Researcher: The target is a MoaF-like domain-containing protein from Burkholderiales: MRADQSISNATQYPIGLAFDVTFKEFSVRLTVLASDRLRFDIAEGPFAKTEEVIVAVSLIRPGVFLVSWVEHSGATVVHVEDFSKGTLYSHATLPGGTFLRMEGAINLVN

The starting nanobody, numbered sequentially along its chain, is: DVQLQASGGGSVQAGGSLRLSCVASQNIFDNGFNGWYRQVPGSQRERVALIVGDYAEYAGSVEGRFTISRDNAKNSIYLQMNNLKPEDSAVYYCRASGNDDYWGQGTQVTVSS

The predicted pose of the binder on its target:
């Protein structure tokens, strides 16, 4: 099964998938650990860290997922992960109230 | 529409200090990636410092010597530069990056031996 074709039409958040997201200011690797668990890895920049989070996932349509979580810091994150377009929209509220709206490119990891 | 005005540059001897200011015409530093960049002629602009929320990051060459800060009430970000070295000589530009991308006009910093 080809990963790129499988994910573009997926109706379940694909356990075992890893993908990179390139935002203007930093990049992150996301790894789907379970239906409700995600690990993010940010190697450098102001948000550099690795953290596992419990996520809520909703299917918007095949290949497009609404994913949200709260980080240990208290930051809240909402993603629209559009694997059909290869675009991820990330809205994050930091603990001090700073609200970031970011758009990035999705690149699948082998 | 949004204008960034950088100031505070000048000439100083090595070991000295300068404080750069960047004032925005609107409140844009609250919710973006904001920072200071520098450029010497013939080179690419390099990021020197970044502030986003309460997080700050610095280029390794200035870590421990430079401090970025933000004052949202004054629509401003600042760069405190201590223990300046000749290699810090450059034009310094402020940037506000978010939905849109804005740059200040630059302010020259010259550090003599």

Modeller: Every structure and binding effect here is a computational prediction, not a measurement.

Researcher: The first trial puts tryptophan in place of the binder's Val52, which rests against the target's Pro46, Phe47 and Leu100, and alanine in place of Ser97, which hydrogen-bonds to target Glu25. How is the favourability of binding affected?

Modeller: It is predicted to fall sharply, and no reliable pose emerges. Tryptophan may be too bulky, and alanine cannot make serine's bond, but either could be responsible.

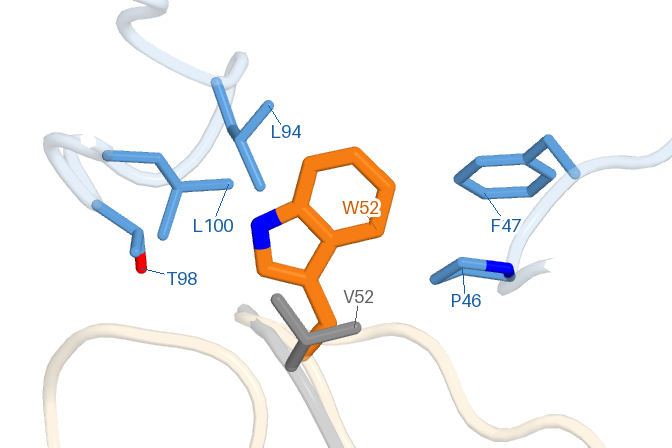
Tryptophan in place of Val52, near Pro46, Phe47 and Leu100, with the old side chain gray, the new one orange and target residues blue. Each close-up shows one of several predicted models, with close polar atoms joined by dashes; the discussion ignores those that don't recur across predictions.

Researcher: Arg95, in the binder's CDR3, forms a salt bridge with target Glu25. Would tyrosine there outcompete the parent?

Modeller: No, it is predicted to lose. Tyrosine hydrogen-bonds to Glu25, but binder Ser97 stops doing so. The acid probably prefers a positive partner.

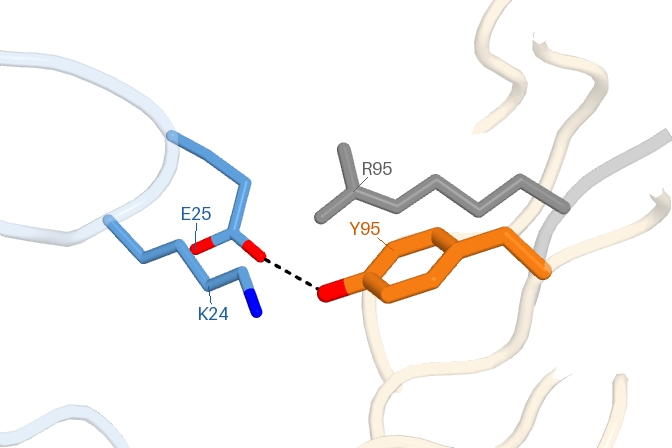
Tyrosine in place of Arg95, with target Lys24 and Glu25.

Researcher: Next are leucine in place of Phe33, which lies against the target's Glu25, Phe26, Phe47, Leu100 and Met102, and arginine in place of Ser97, Glu25's partner. True or false: binding changes very little.

Modeller: False; predicted binding deteriorates greatly, with no dependable pose. Leucine may underfill the hydrophobic patch, or arginine may crowd Glu25.

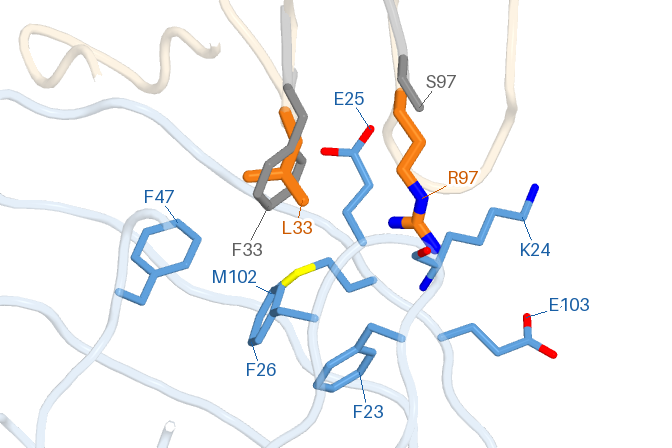
Leucine in place of Phe33 and arginine in place of Ser97, with target Glu25, Phe26, Phe47 and Met102.

Researcher: CDR2's Glu57 touches target Gly45 and hydrogen-bonds to its backbone. Would ordering isoleucine there give me a better binder?

Modeller: No, a worse one by prediction, and its placement is uncertain. Isoleucine's side chain cannot hydrogen-bond, which may matter.

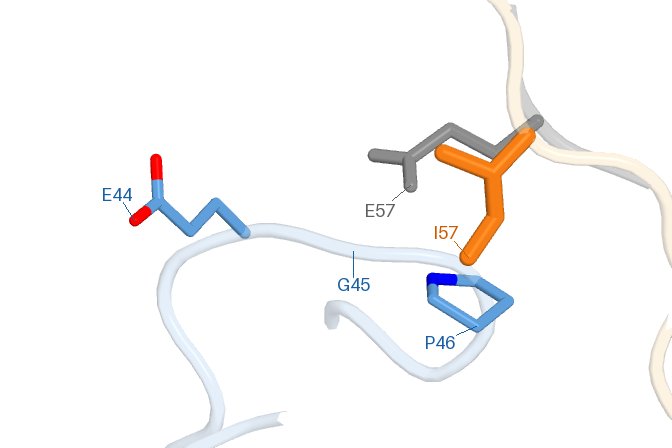
Isoleucine in place of Glu57, laid onto the parent's pose beside target Glu44, Gly45 and Pro46.

Researcher: How does binding respond to arginine in place of Gly32, which grazes target Leu100, plus phenylalanine in place of Val52, beside the target's Pro46, Phe47 and Leu100?

Modeller: Computed favourability drops steeply, without a trustworthy pose. Both aromatic replacements of Val52 suggest limited room, though neither comes alone.

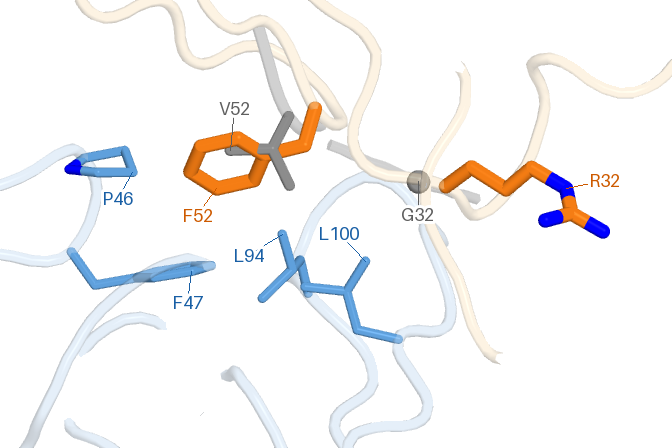
Arginine in place of Gly32 and phenylalanine in place of Val52, with target Pro46, Phe47, Leu94 and Leu100.

Researcher: The backbone of CDR3's Gly98 hydrogen-bonds to target Lys24. Would isoleucine there beat the parent?

Modeller: Plausibly not; the predictions are evenly matched. Isoleucine meets target Arg101, and binder Asp101 pairs with Lys24, but binder Leu50 and Tyr55 lose hydrophobic contacts. The changes may cancel.

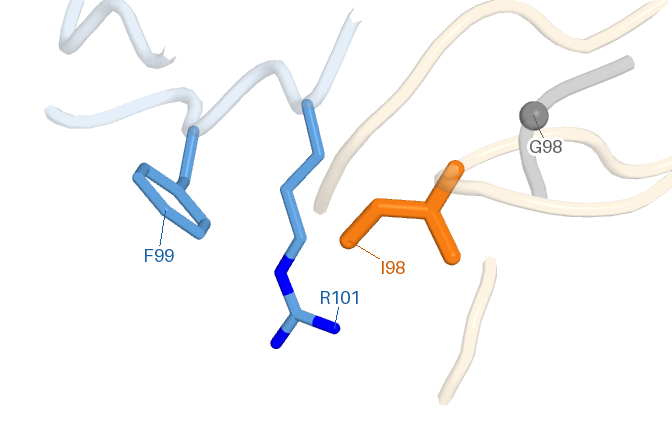
Isoleucine in place of Gly98, with target Phe99 and Arg101.

Researcher: CDR1's Asp30 hydrogen-bonds through its backbone to target Thr98. True or false: arginine in its place makes little difference.

Modeller: False; predicted binding improves, and this becomes the parent. The same backbone bond remains, so contacts don't explain the gain. The charge reversal might help at longer range.

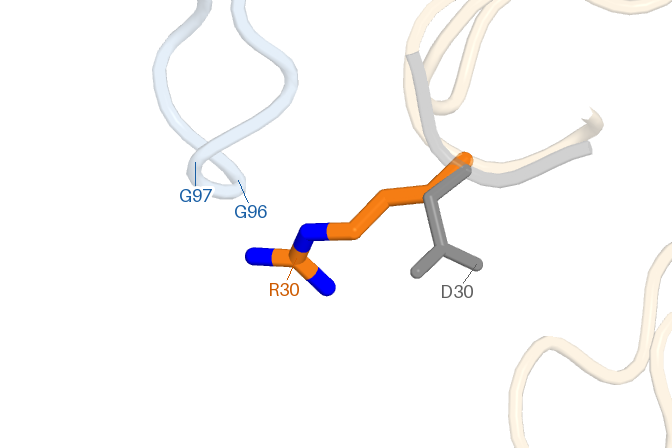
Arginine in place of Asp30, with target Gly96 and Gly97.

Researcher: CDR2's Gly53 just brushes the target's Leu94 and Thr98. Is phenylalanine there worth ordering?

Modeller: No, it is predicted to bind far worse, with no convincing pose. There may be no space for a ring.

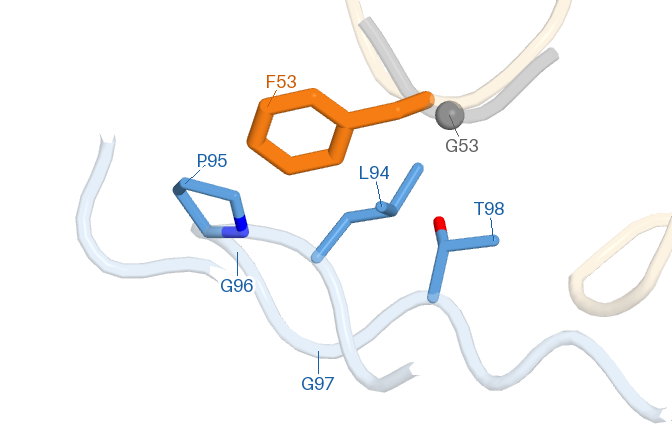
Phenylalanine in place of Gly53, with target Leu94 through Thr98.

Researcher: What does valine in place of Phe33, the binder's ring on the hydrophobic patch, do to favourability?

Modeller: It goes down in the prediction. Valine still touches target Glu25 but no longer reaches Phe26, Phe47, Leu100 or Met102. New hydrogen bonds elsewhere apparently cannot replace that packing.

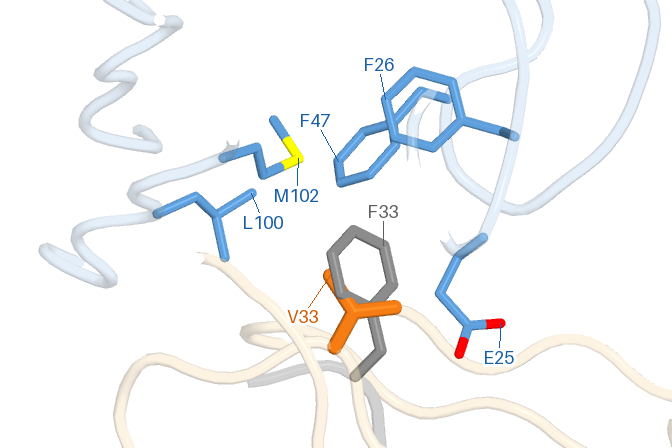
Valine in place of Phe33, with target Glu25, Phe26, Phe47, Leu100 and Met102.

Researcher: Would threonine in place of Gly53, close to the target's Leu94 and Thr98, outcompete the parent?

Modeller: No, it is expected to lose heavily, and the pose is unresolved. Since even a modest side chain fares badly, the loop probably needs glycine's tiny size or its backbone freedom.

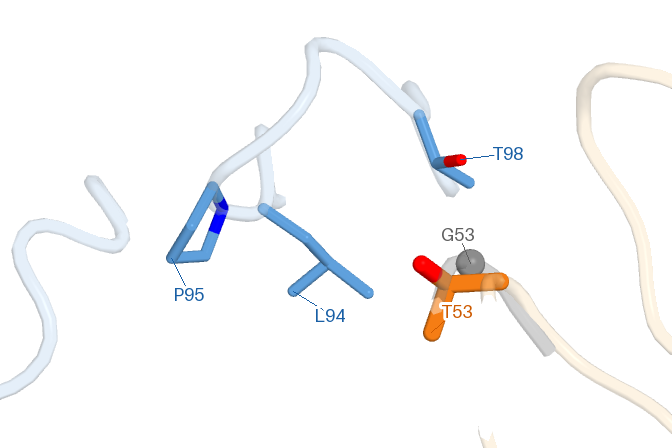
Threonine in place of Gly53, with target Leu94, Pro95 and Thr98.

Researcher: CDR2's Tyr55 now leans on the target's Pro46, Phe47 and Leu94. True or false: isoleucine there changes little.

Modeller: True, as modelled, so the parent stays. Isoleucine gives up Leu94 but keeps Pro46 and Phe47, suggesting that a hydrophobic side chain suffices without a ring.

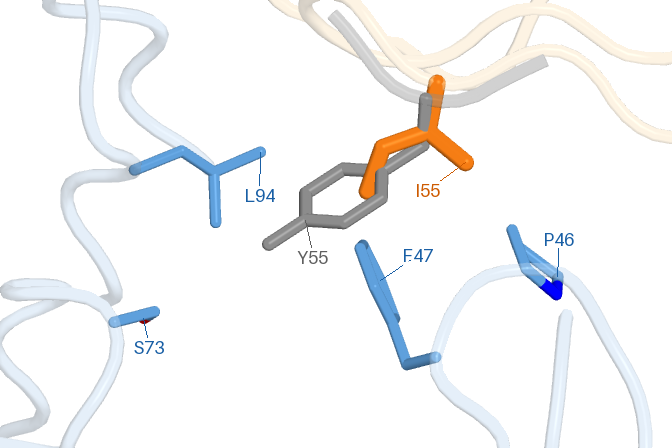
Isoleucine in place of Tyr55, with target Pro46, Phe47 and Leu94.

Researcher: The binder's Asp54 has no lasting contact with the target. Would asparagine give me a better binder?

Modeller: No, a predicted equivalent. It only skims target Pro95, so charge here seems unimportant.

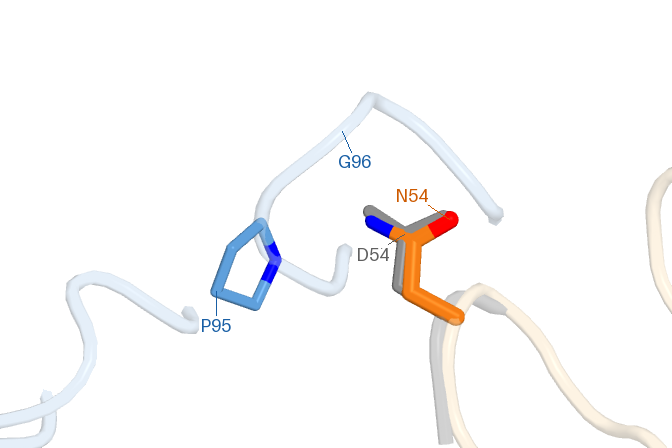
Asparagine in place of Asp54, with target Pro95 and Gly96.

Researcher: Now isoleucine replaces both Tyr55, on the target's Pro46, Phe47 and Leu94, and Gly98, bonded to target Lys24. How is favourability affected?

Modeller: It is essentially unchanged in the prediction. Ile55 holds Pro46 and Phe47, and Ile98 meets target Phe99. Binder Asn99 gains a bond to target Arg101 while Ser97 loses its bond to Glu25, perhaps an even trade.

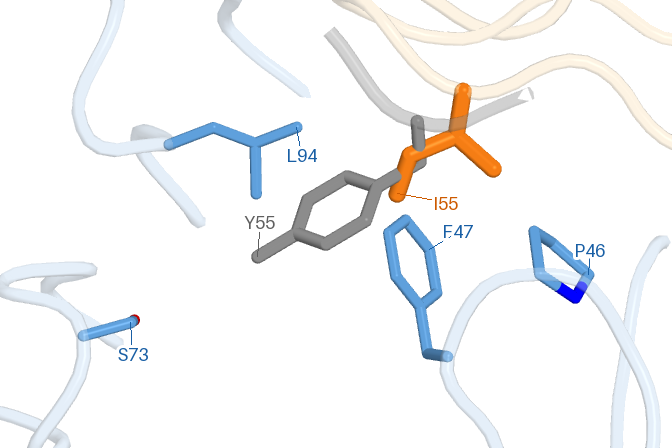
Isoleucine in place of Tyr55 in the double variant, with target Pro46, Phe47 and Leu94.

Researcher: Would glutamine in place of Tyr55, against those same target residues, outcompete the parent?

Modeller: No, it plausibly loses in the model. Glutamine retains only Pro46, and binder Arg95 loses its salt bridge to Glu25. Given isoleucine's result, a polar amide probably suits Phe47 poorly.

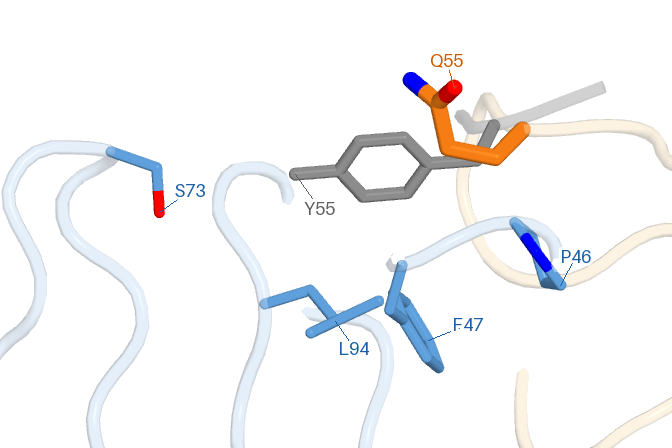
Glutamine in place of Tyr55, with target Pro46, Phe47 and Leu94.

Researcher: Take methionine in place of Gly32, at the edge of target Leu100, with isoleucine in place of Tyr55, on the target's Pro46, Phe47 and Leu94. True or false: binding hardly changes.

Modeller: False; computed binding improves, and both mutations enter the parent. Ile55 keeps Pro46 and Phe47, and binder Asn99 now lies against target Arg101, their backbones hydrogen-bonded. Ile55 alone is neutral, which points to Met32, at least in this pairing. It scarcely touches Leu100, so it may act by shaping the loops.

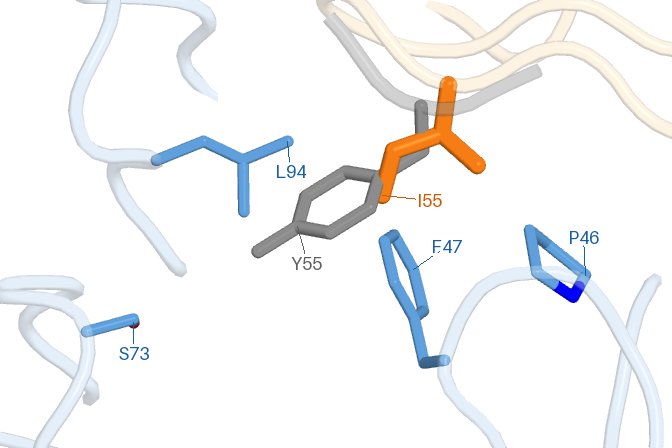
Isoleucine in place of Tyr55 in the Met32 variant, with target Pro46, Phe47 and Leu94.

Researcher: The binder's Asp101 sits against target Lys24. Would ordering glutamate there improve things?

Modeller: No, predicted binding is equivalent. The longer acid hardly reaches Lys24, and binder Gly98 loses its bond to that lysine, suggesting these contacts are dispensable.

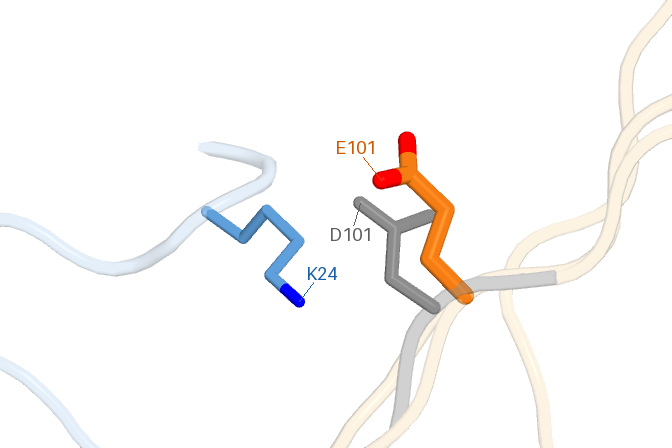
Glutamate in place of Asp101, with target Lys24.

Researcher: CDR1's Asn31 contacts target Phe99 and hydrogen-bonds to its backbone. What does glutamate there do to favourability?

Modeller: The prediction goes down. Glutamate still touches Phe99 and gains a salt bridge with target Arg101, but the bond to Phe99 disappears, as does binder Arg30's to Thr98. Unlike asparagine, it cannot donate a side-chain hydrogen bond, which likely loosens the hold on this strand.

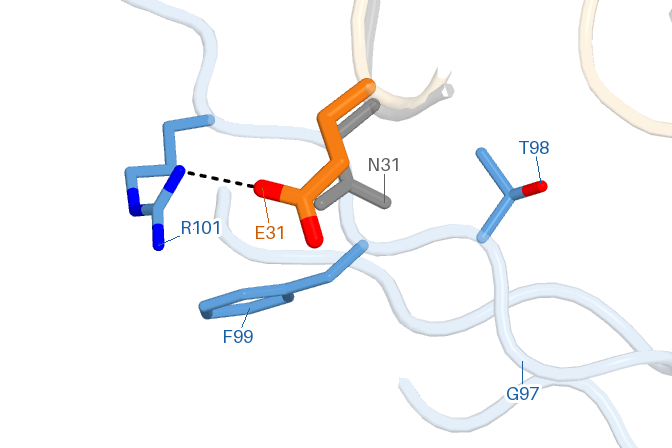
Glutamate in place of Asn31, with target Thr98, Phe99 and Arg101.

Researcher: Would methionine in place of Glu57, now resting on the target's Gly45 and Pro46, plus lysine in place of Ser97, bonded to target Glu25, beat the parent?

Modeller: No, it is predicted to lose by a wide margin. Methionine keeps those contacts and lysine forms a salt bridge with Glu25, but binder Asn99 leaves target Arg101, and binder Asp101 leaves Lys24. Lysine may displace CDR3, though the mutations cannot be separated.

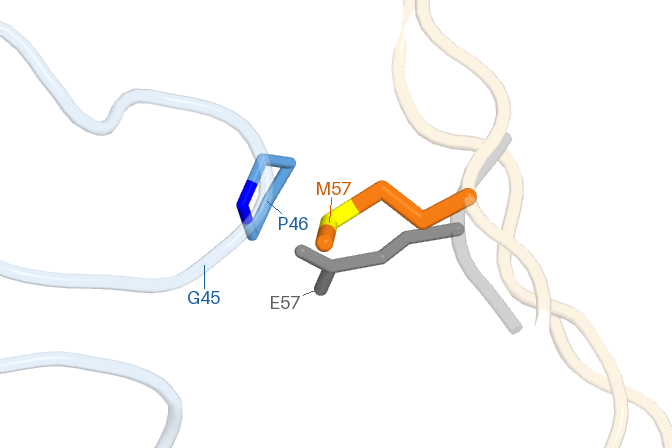
Methionine in place of Glu57, with target Gly45 and Pro46.

Researcher: In this parent, Gly98's backbone bonds to the target's Lys24 and Glu25. True or false: isoleucine there changes little.

Modeller: False; predicted binding improves, and the mutation is kept. Isoleucine nestles against the target's Leu100, Arg101 and Met102. Binder Asn99 shifts to touch Met102 and hydrogen-bond to the backbone of target Arg101 and Glu103. Ile98 is neutral in the earlier variants, even alongside Ile55, so Met32 may help it reach this hydrophobic surface.

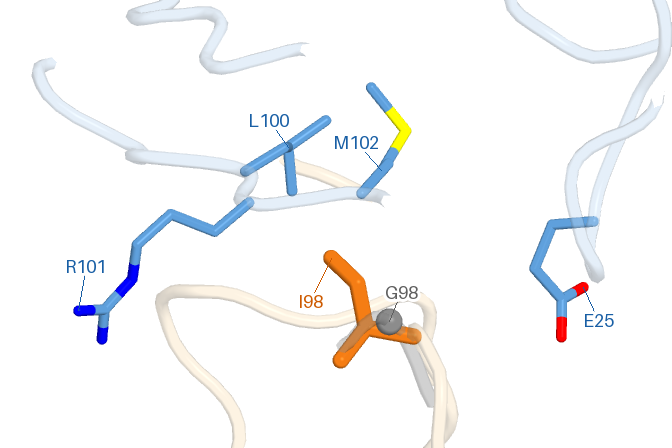
Isoleucine in place of Gly98, with target Glu25, Leu100, Arg101 and Met102.

Researcher: Which design is best overall?

Modeller: That last variant, carrying Arg30, Met32, Ile55 and Ile98. It has a confidently modelled interface and is predicted to bind far better than the start: DVQLQASGGGSVQAGGSLRLSCVASQNIFRNMFNGWYRQVPGSQRERVALIVGDIAEYAGSVEGRFTISRDNAKNSIYLQMNNLKPEDSAVYYCRASINDDYWGQGTQVTVSS

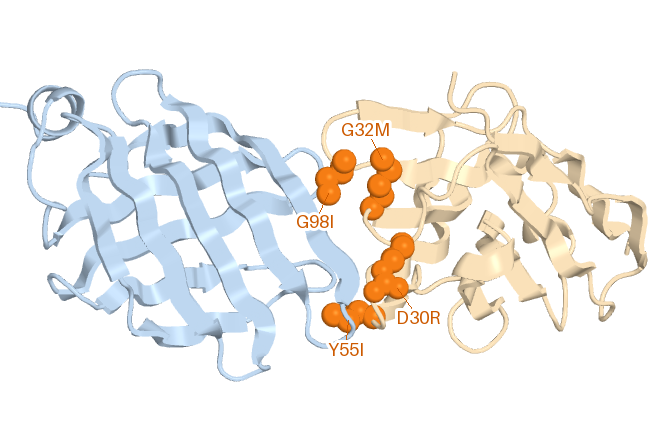
The final complex, with the target pale blue, the binder pale orange and the changed side chains as orange spheres.

Researcher: What does this target want from a binder?

Modeller: The predictions favour covering the hydrophobic surface around the target's Pro46, Phe47, Leu100 and Met102. The binder does that with a ring at Phe33, a compact Val52, a hydrophobic residue at 55 and, when Met32 is present, Ile98. They also favour hydrogen bonds along the target strand from Thr98 to Glu103, supplied by the binder's Asn31, Asn99 and the backbone at 30, where arginine beats aspartate. Target Glu25 is served by the binder's positive Arg47 and Arg95 and small, polar Ser97.

They argue against replacing the binder's Gly53 or Arg95, shrinking Phe33, or putting glutamine at 55, glutamate at 31 or isoleucine at 57. Aromatics at 52 and replacements of Ser97 also look risky, though the evidence comes only from paired mutations.